# Exploring a minibinder against a RICIN domain protein

The target is a RICIN domain-containing protein from Saccharothrix, possibly one domain of a longer chain. The site considered here spans strands and loops, mixing aromatic, aliphatic and polar side chains.

Target sequence: MAGRLMRIAWVGVLVASALMGGAGAGSAEVVPGQVVFENAGSDERCLDVASYATGTSATLYGCYGGVSQTWVREENGSISNLGSGRTMCLDVSSYADYTPVVLYPCYNTASQQWTVTTGNKVRNVGGGGGICLDVQFYTDYTPALIFPCQVTQSQVWPPW

Starting 90-residue minibinder: MSEKQKEFVHKYLSPELQKLFEKLVKKAEEYQEADPDLPPTFSDAVLEMVILGIAAMIARGDADDEKLKEYLESLIDSIEKKLEEVKKEQ

Backbone model:
């Protein structure tokens, strides 16, 4: 049956910035679960976001090692964006084919839970595990979306 | 195309780029019709994908006419290559 529609706010909803205090930034330790998702079908393009606002589409962009392309596989199964201060997570508003993957405040909903397989596929738990992070093309700014898991390089995301 | 999608295209694309966008959509429809493995929702998904990509370009400050043209043309080229591959297999 059709899944529950998740409303993704397209307007600039105020995102509460829970910024850490300005404690001295000592040496940056690697955050447990930190990862860069490079798309295996592409020529060095990584999962990225151009802003941290709610509803921002995750897209491919040339791998450059910045925090907008650095993700954290949280213990609860969500994938948060490091550049957002780990307050924004990969999410989908439905489980239909081609639904865009967007940033949304981390609420630990099933739509925000992902598993990474040994074959480096990123599966959405809320969609029943048969739905994978995918791209239709390999250009910069190609939005990431969900699609049934199949044997294809567009669904393979070797972590760094 | 939805009215929101039409409004977006008219707001952010020059007339020349609007023609290029329409060419892209037509090519995605042709590819959908030619490839039996593609679902009937494919071309609509490409349309939404392109609009989201343009929105991301705007957010990053990469949405001048030259960059938008390059983006749209690269997508058209990608679809044309896939379409040619499908026709050769028939």
């Amino acid at each position: 049956m059709a899944g529950r529609l998740m409303r993704i706010a397209w307007v600039g909803v105020l995102v509460a910035s829970a910024l850490m205090g300005g404690a001295g930034a000592g040496s940056a330790e690697v955050v447990p679960g930190q990862v860069v998702f490079e798309n295996a079908g592409s020529d060095e393009r990584c999962l990225d976001v151009a802003s941290y606002a709610t509803g921002t589409s995750a897209t491919l962009y040339g791998c450059y090692g910045g925090v907008s392309q650095t993700w954290v596989r949280e213990e609860n199964g969500s994938i948060s964006n490091l550049g957002s201060g780990r307050t924004m997570c990969l999410d989908v508003s439905s489980y239909a084919d081609y639904t865009p993957v967007v940033l949304y405040p981390c609420y630990n909903t099933a739509s925000q839970q992902w598993t990474v397989t040994t074959g480096n596929k990123v599966r959405n738990v809320g969609g029943g595990g048969g739905i994978c992070l995918d791209v239709q093309f390999y250009t910069d700014y190609t939005p990431a979306l969900i699609f049934p898991c199949q044997v294809t390089q567009s669904q393979v995301w070797p972590p760094w | 195309m939805s009215e929101k999608q039409k409004e977006f295209v008219h707001k952010y694309l020059s007339p020349e780029l609007q023609k290029l966008f329409e060419k892209l959509v037509k090519k995605a429809e042709e590819y959908q019709e030619a490839d039996p493995d593609l679902p009937p929702t494919f071309s609509d998904a490409v349309l939404e994908m392109v609009i989201l990509g343009i929105a991301a370009m705007i957010a990053r400050g990469d949405a001048d006419d030259e960059k938008l043209k390059e983006y749209l043309e690269s997508l058209i080229d990608s679809i044309e290559k896939k379409l040619e591959e499908v026709k050769k297999e028939q």

All structures and outcomes here are computed rather than measured, so real binding may differ. Each trial mutates the template, the best design so far. The first template is the starting design, which has no reliable placement on the target.

## Trial 1: Gly17, Ala57, Phe71

What happens with glycine in place of Leu17, alanine in place of Met57 and phenylalanine in place of Tyr71, in binder helices 2, 3 and 4 respectively?

Prediction: The variant underperforms in silico. Neither design docks convincingly, so contacts cannot explain why.

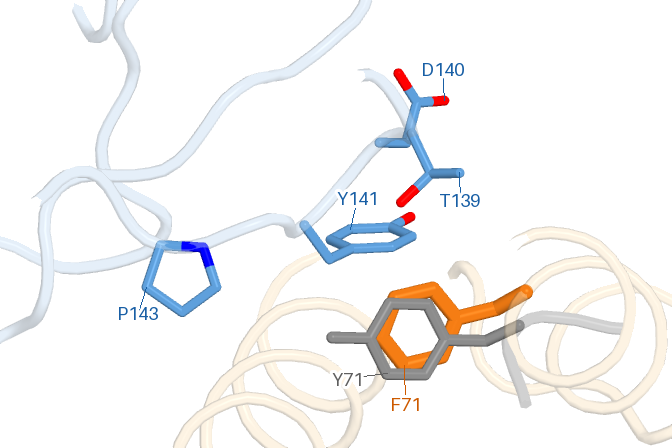
Phenylalanine (orange) in place of Tyr71 (gray), with target Tyr141 and Pro143 (blue). Throughout, dashed lines are the polar contacts of just the one model drawn; some don't hold up in repeat predictions, and the text doesn't count them.

## Trial 2: Ile52, Arg53

How does helix 3 fare with isoleucine in place of Leu52 and arginine in place of Gly53?

Prediction: Computed affinity falls. Arginine adds bulk and charge, but the binder's placement stays uncertain, as does the cause.

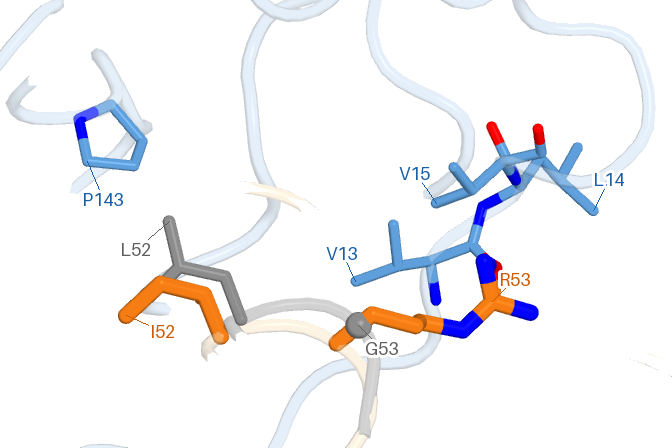
Ile52 and Arg53 with target Val13, Leu14 and Pro143, the template overlaid on the new pose.

## Trial 3: Lys45, Ala49, Lys60

What about lysine in place of Ala45, alanine in place of Met49 and lysine in place of Arg60, all in helix 3?

Prediction: This is expected to be a weaker binder, again without a dependable interface to interpret.

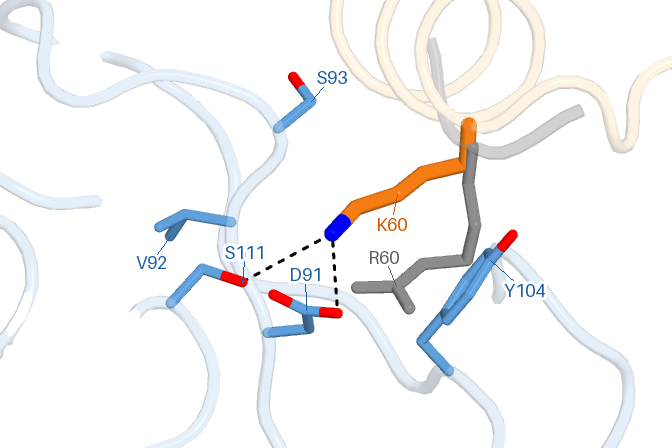
Lys60 with target Asp91 and Tyr104, the template overlaid on the new pose.

## Trial 4: Ser48

Does serine in place of Glu48, in helix 3, make a difference?

Prediction: Modelled affinity is about unchanged. Removing the negative charge leaves docking unresolved, and the starting design remains the template.

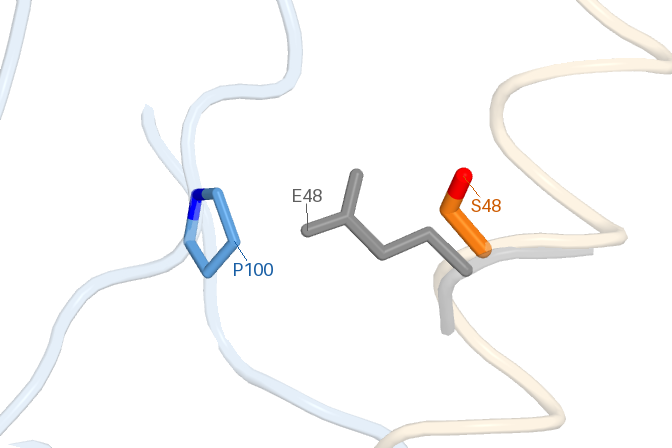
Serine in place of Glu48, with target Pro100.

## Trial 5: Ile49, Phe71, Arg82

What follows from isoleucine in place of Met49 in helix 3, with phenylalanine in place of Tyr71 and arginine in place of Lys82 in helix 4?

Prediction: The modelled interface improves, and all three mutations enter the template. The binder now has a well-defined position. Its branched, hydrophobic Ile49 rests against target Gln136, Phe137, Pro143 and Leu145, while its Phe71 meets target Tyr141. Binder Arg82 hydrogen-bonds to the backbone of target Gln136 and lies against Phe137. Covering these rings plausibly helps, though no single mutation can take the credit.

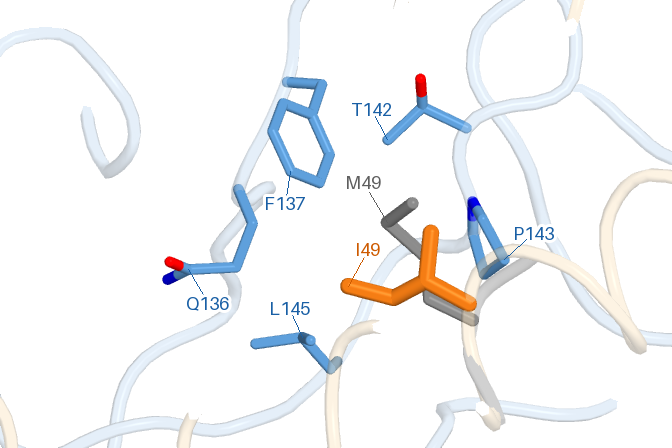
Isoleucine in place of Met49, with target Gln136, Phe137, Pro143 and Leu145.

## Trial 6: Tyr45, Gln74, Ile82

How does the binder respond to tyrosine in place of Ala45, glutamine in place of Ser74 and isoleucine in place of Arg82?

Prediction: Computed affinity falls, and docking becomes uncertain. In the template, Ala45 sits against target Tyr98 and Ser74 grazes target Thr139. Tyrosine may crowd the first contact, while isoleucine's side chain cannot reproduce Arg82's hydrogen bond.

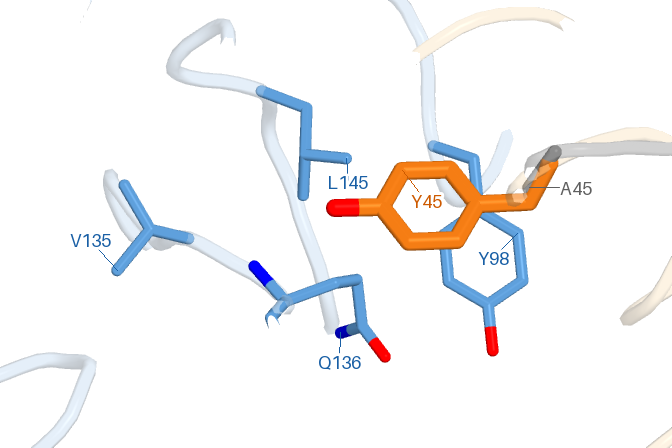
Tyr45 overlaid on the template's pose, with target Tyr98 and Gln136.

## Trial 7: Leu71

What does leucine in place of Phe71 do on its own?

Prediction: The predicted loss is large. Phe71 leans on target Tyr141, and with leucine no clear binding mode remains. Both are hydrophobic, so the ring's shape or reach probably matters.

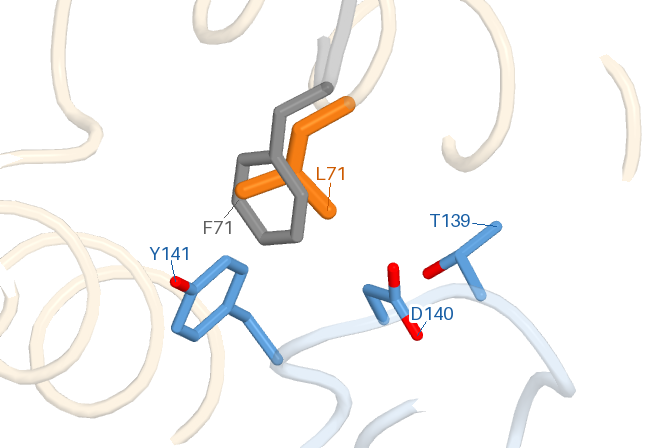
Leucine in place of Phe71, with target Thr139, Asp140 and Tyr141.

## Trial 8: Tyr60, Pro71, Phe75

What comes of tyrosine in place of Arg60, proline in place of Phe71 and phenylalanine in place of Leu75?

Prediction: The modelled interface deteriorates sharply and loses definition. The template's Arg60 forms a salt bridge with target Asp48, touches Tyr61 and Tyr141, and hydrogen-bonds to the latter. Its Leu75 contacts target Phe137. Losing the charge, distorting helix 4 with proline or crowding Phe137 could each contribute.

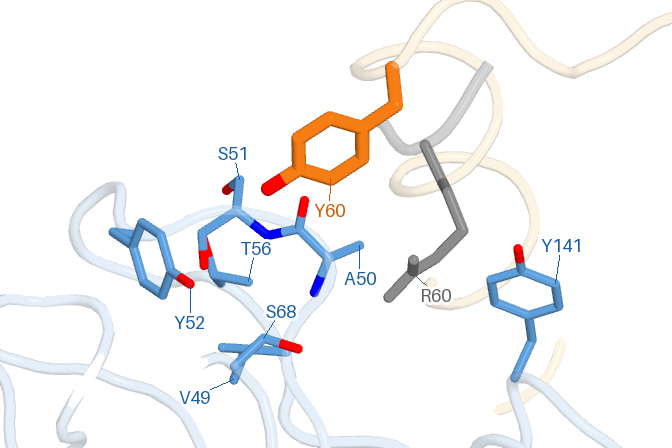
Tyr60 overlaid on the template's pose, with target Ala50 and Tyr141.

## Trial 9: Leu42, Leu53, Val56

How does helix 3 respond to leucine in place of both Phe42 and Gly53, plus valine in place of Ala56?

Prediction: A much weaker binder is expected, with no settled placement. The template's Phe42 brushes target Tyr98 and Gln136, its Gly53 skims Tyr141 and Pro143, and its Ala56 rests on Tyr141. Larger side chains at 53 and 56 may hold the helix away.

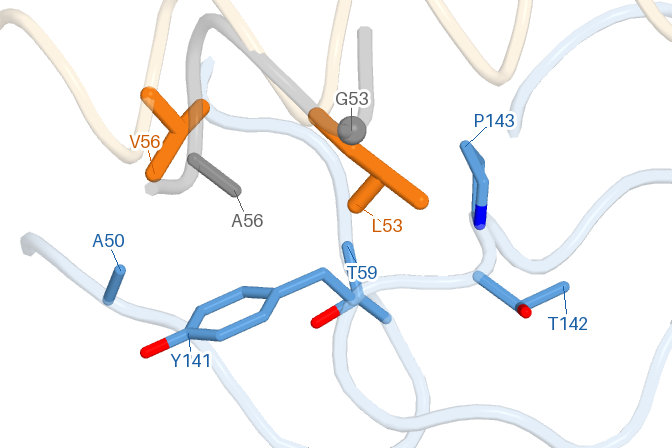
Leu53 and Val56 overlaid on the template's pose, with target Tyr141 and Pro143.

## Trial 10: Glu60

What is the effect of glutamate in place of Arg60?

Prediction: Modelled affinity falls steeply, and reliable docking disappears. The reversal removes the salt bridge and would bring a negative charge near target Asp48. Lost packing against the target's tyrosines may matter too.

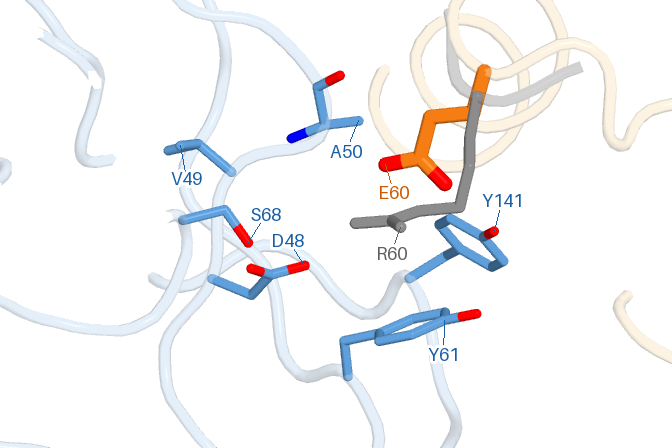
Glu60 overlaid on the template's pose, with target Asp48, Tyr61 and Tyr141.

## Trial 11: Tyr42, Ala75, Tyr82

What about tyrosine in place of both Phe42 and Arg82, with alanine in place of Leu75?

Prediction: The variant underperforms in silico, its position unclear. Binder Leu75 and Arg82 both contact target Phe137. Alanine would cover less of that ring, and tyrosine may miss the hydrogen bond to target Gln136.

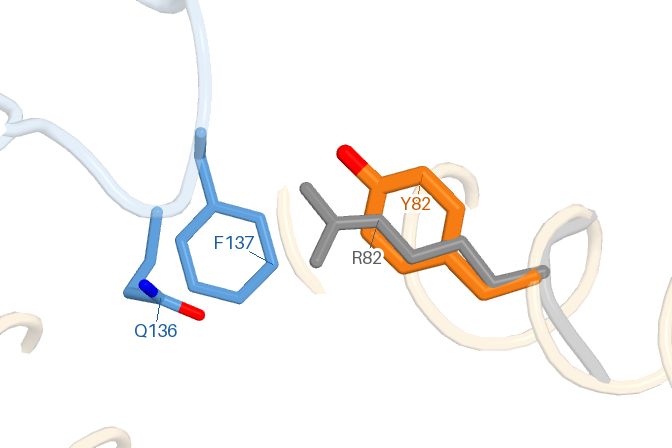
Tyr82 overlaid on the template's pose, with target Gln136 and Phe137.

## Trial 12: Ser42, Lys82

What changes with serine in place of Phe42 and lysine in place of Arg82?

Prediction: There is a predicted loss, and the pose becomes doubtful. Lysine keeps the charge, so arginine's flat hydrogen-bonding group may matter, although removing the binder's Phe42 ring could also be responsible.

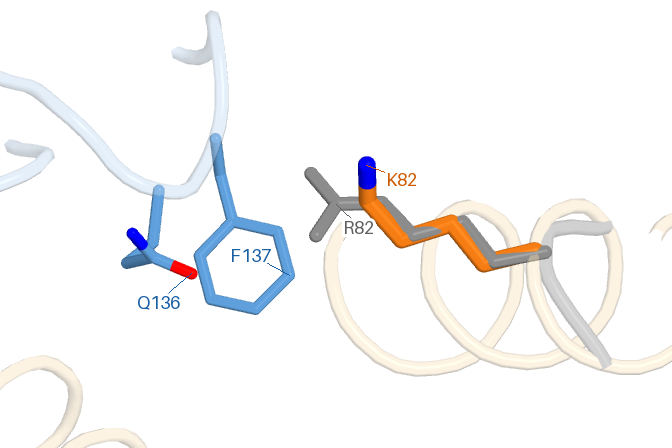
Lys82 overlaid on the template's pose, with target Gln136 and Phe137.

## Trial 13: Met51, Phe60, Gln75

How do methionine in place of Ile51, phenylalanine in place of Arg60 and glutamine in place of Leu75 fare together?

Prediction: Computed affinity falls sharply, leaving no trustworthy pose. Binder Ile51 has no consistent target contact. Likelier causes are the lost salt bridge and a polar glutamine facing target Phe137.

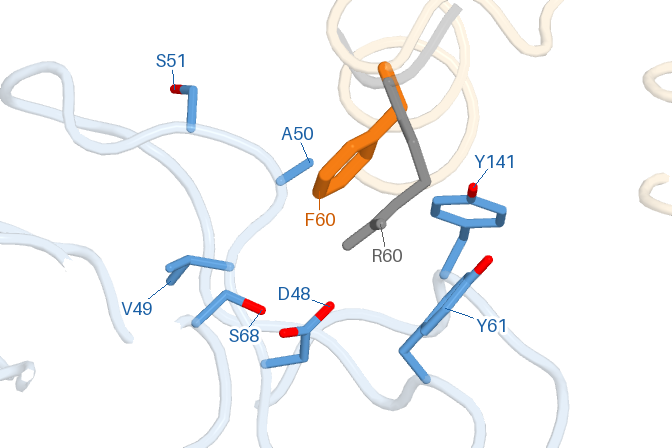
Phe60 overlaid on the template's pose, with target Asp48, Tyr61 and Tyr141.

## Trial 14: Leu49, Asn53, Pro56

What results from leucine in place of Ile49, asparagine in place of Gly53 and proline in place of Ala56?

Prediction: The modelled interface deteriorates greatly and is no longer well defined. Leucine's different branching may fit poorly by target Phe137 and Pro143, asparagine may crowd target Tyr141, and proline may bend helix 3.

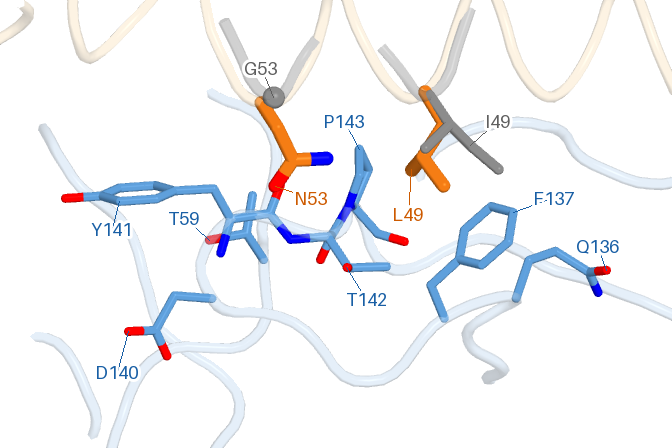
Leu49 and Asn53 overlaid on the template's pose, with target Phe137, Tyr141 and Pro143.

## Trial 15: Leu25

Does leucine in place of Val25, in helix 2, make a difference?

Prediction: Modelled affinity rises greatly, and Leu25 joins the template. Neither side chain steadily touches the target, but binder Pro39 gains a contact with target Phe147. The effect seems indirect, perhaps through internal packing or leucine's greater preference for helices.

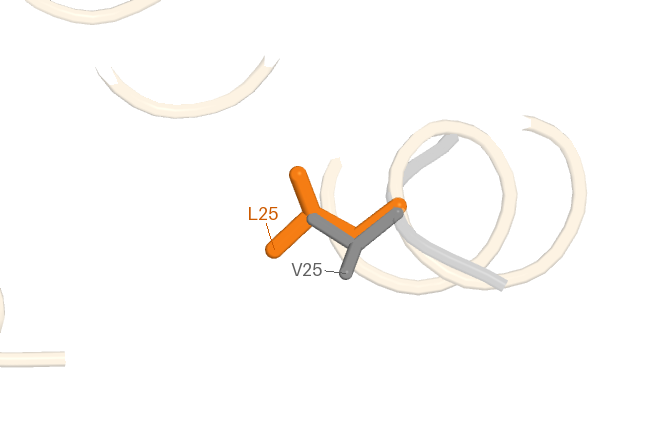
Leucine in place of Val25, with no target residue close enough to draw.

## Trial 16: Thr48, Ala57

What happens in helix 3 with threonine in place of Glu48 and alanine in place of Met57?

Prediction: The pair outperforms the template in silico and is carried forward. Binder Thr48 only grazes target Pro100, where glutamate packs more fully, and Ala57 keeps methionine's contact with target Tyr141. Binder Arg60 loses its hydrogen bond to Tyr141. These changes do not readily explain the gain.

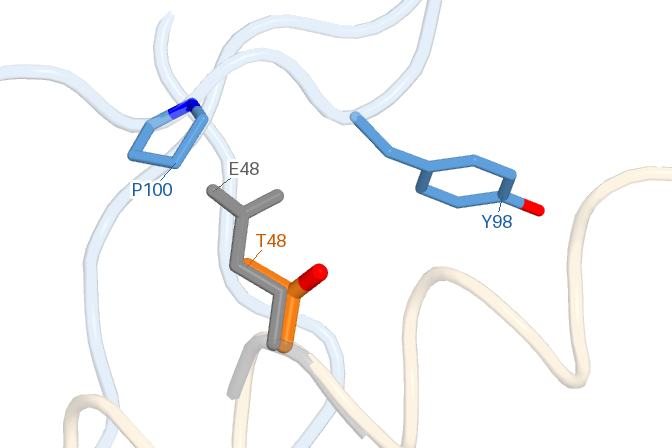
Threonine in place of Glu48, with target Tyr98 and Pro100.

## Trial 17: Leu46, Ile52, Tyr53

What about leucine in place of Val46, isoleucine in place of Leu52 and tyrosine in place of Gly53?

Prediction: This is expected to be a far weaker binder, without a clear placement. The template's Val46 brushes target Phe137, and its Leu52 lies against target Pro100 and Pro143. Altered branching could disturb that fit, and tyrosine probably lacks room at 53.

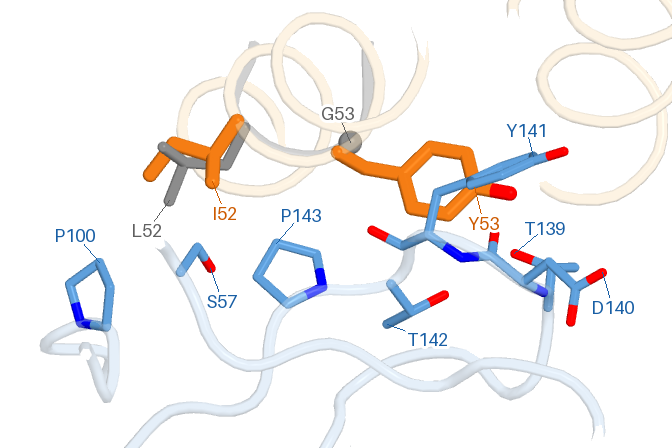
Ile52 and Tyr53 overlaid on the template's pose, with target Pro100, Tyr141 and Pro143.

## Trial 18: Ile41, Trp60, Glu62

What follows from isoleucine in place of Thr41, tryptophan in place of Arg60 and glutamate in place of Asp62?

Prediction: A large predicted loss comes with uncertain docking. The template's Thr41 skims target Tyr98, and its loop residue Asp62 hydrogen-bonds to target Tyr141. Longer glutamate may misalign that bond, while tryptophan cannot form the salt bridge with target Asp48.

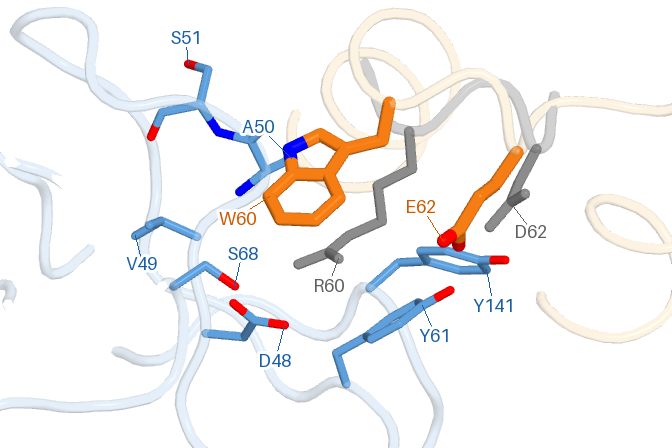
Trp60 and Glu62 overlaid on the template's pose, with target Asp48 and Tyr141.

## What this target wants from a binder

The best design comes from trial 16 and far outperforms the start in silico, with a confidently modelled interface. It carries Leu25, Thr48, Ile49, Ala57, Phe71 and Arg82.

Final sequence: MSEKQKEFVHKYLSPELQKLFEKLLKKAEEYQEADPDLPPTFSDAVLTIVILGIAAAIARGDADDEKLKEFLESLIDSIEKRLEEVKKEQ

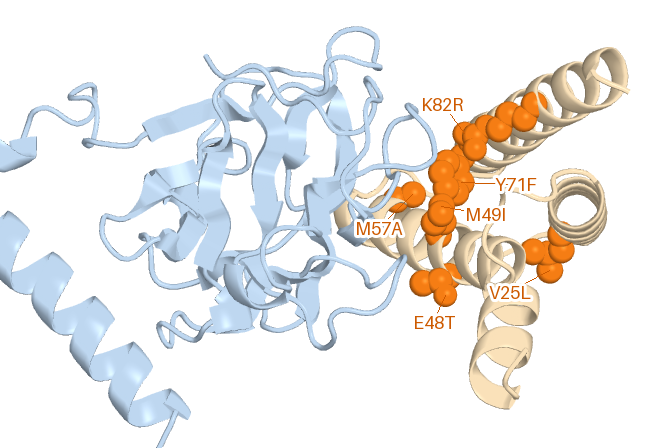
The final complex, with the target pale blue, the binder pale orange and mutated side chains as orange spheres.

The predictions favor covering two target rings. Target Phe137 meets binder Ile49, Leu75, Ser78 and Ile79, a mostly hydrophobic group. Target Tyr141 meets the binder's aromatic Phe71, small Ala56 and Ala57, and hydrogen-bonding Asp62. Binder Leu52 covers target Pro100 and Pro143, while compact Pro39 and Ala45 meet target Tyr98.

They also favor arginine at binder position 60, pairing with target Asp48, and, less certainly, at 82, reaching the backbone of target Gln136. Behind the interface, leucine is preferred to valine at 25.

The clearest predicted liabilities are glutamate at 60 and leucine at 71. Bulk at 45, 53 or 56, proline within the contacting helices, and replacing Leu75 also look unfavorable, though that evidence comes only from combined mutations.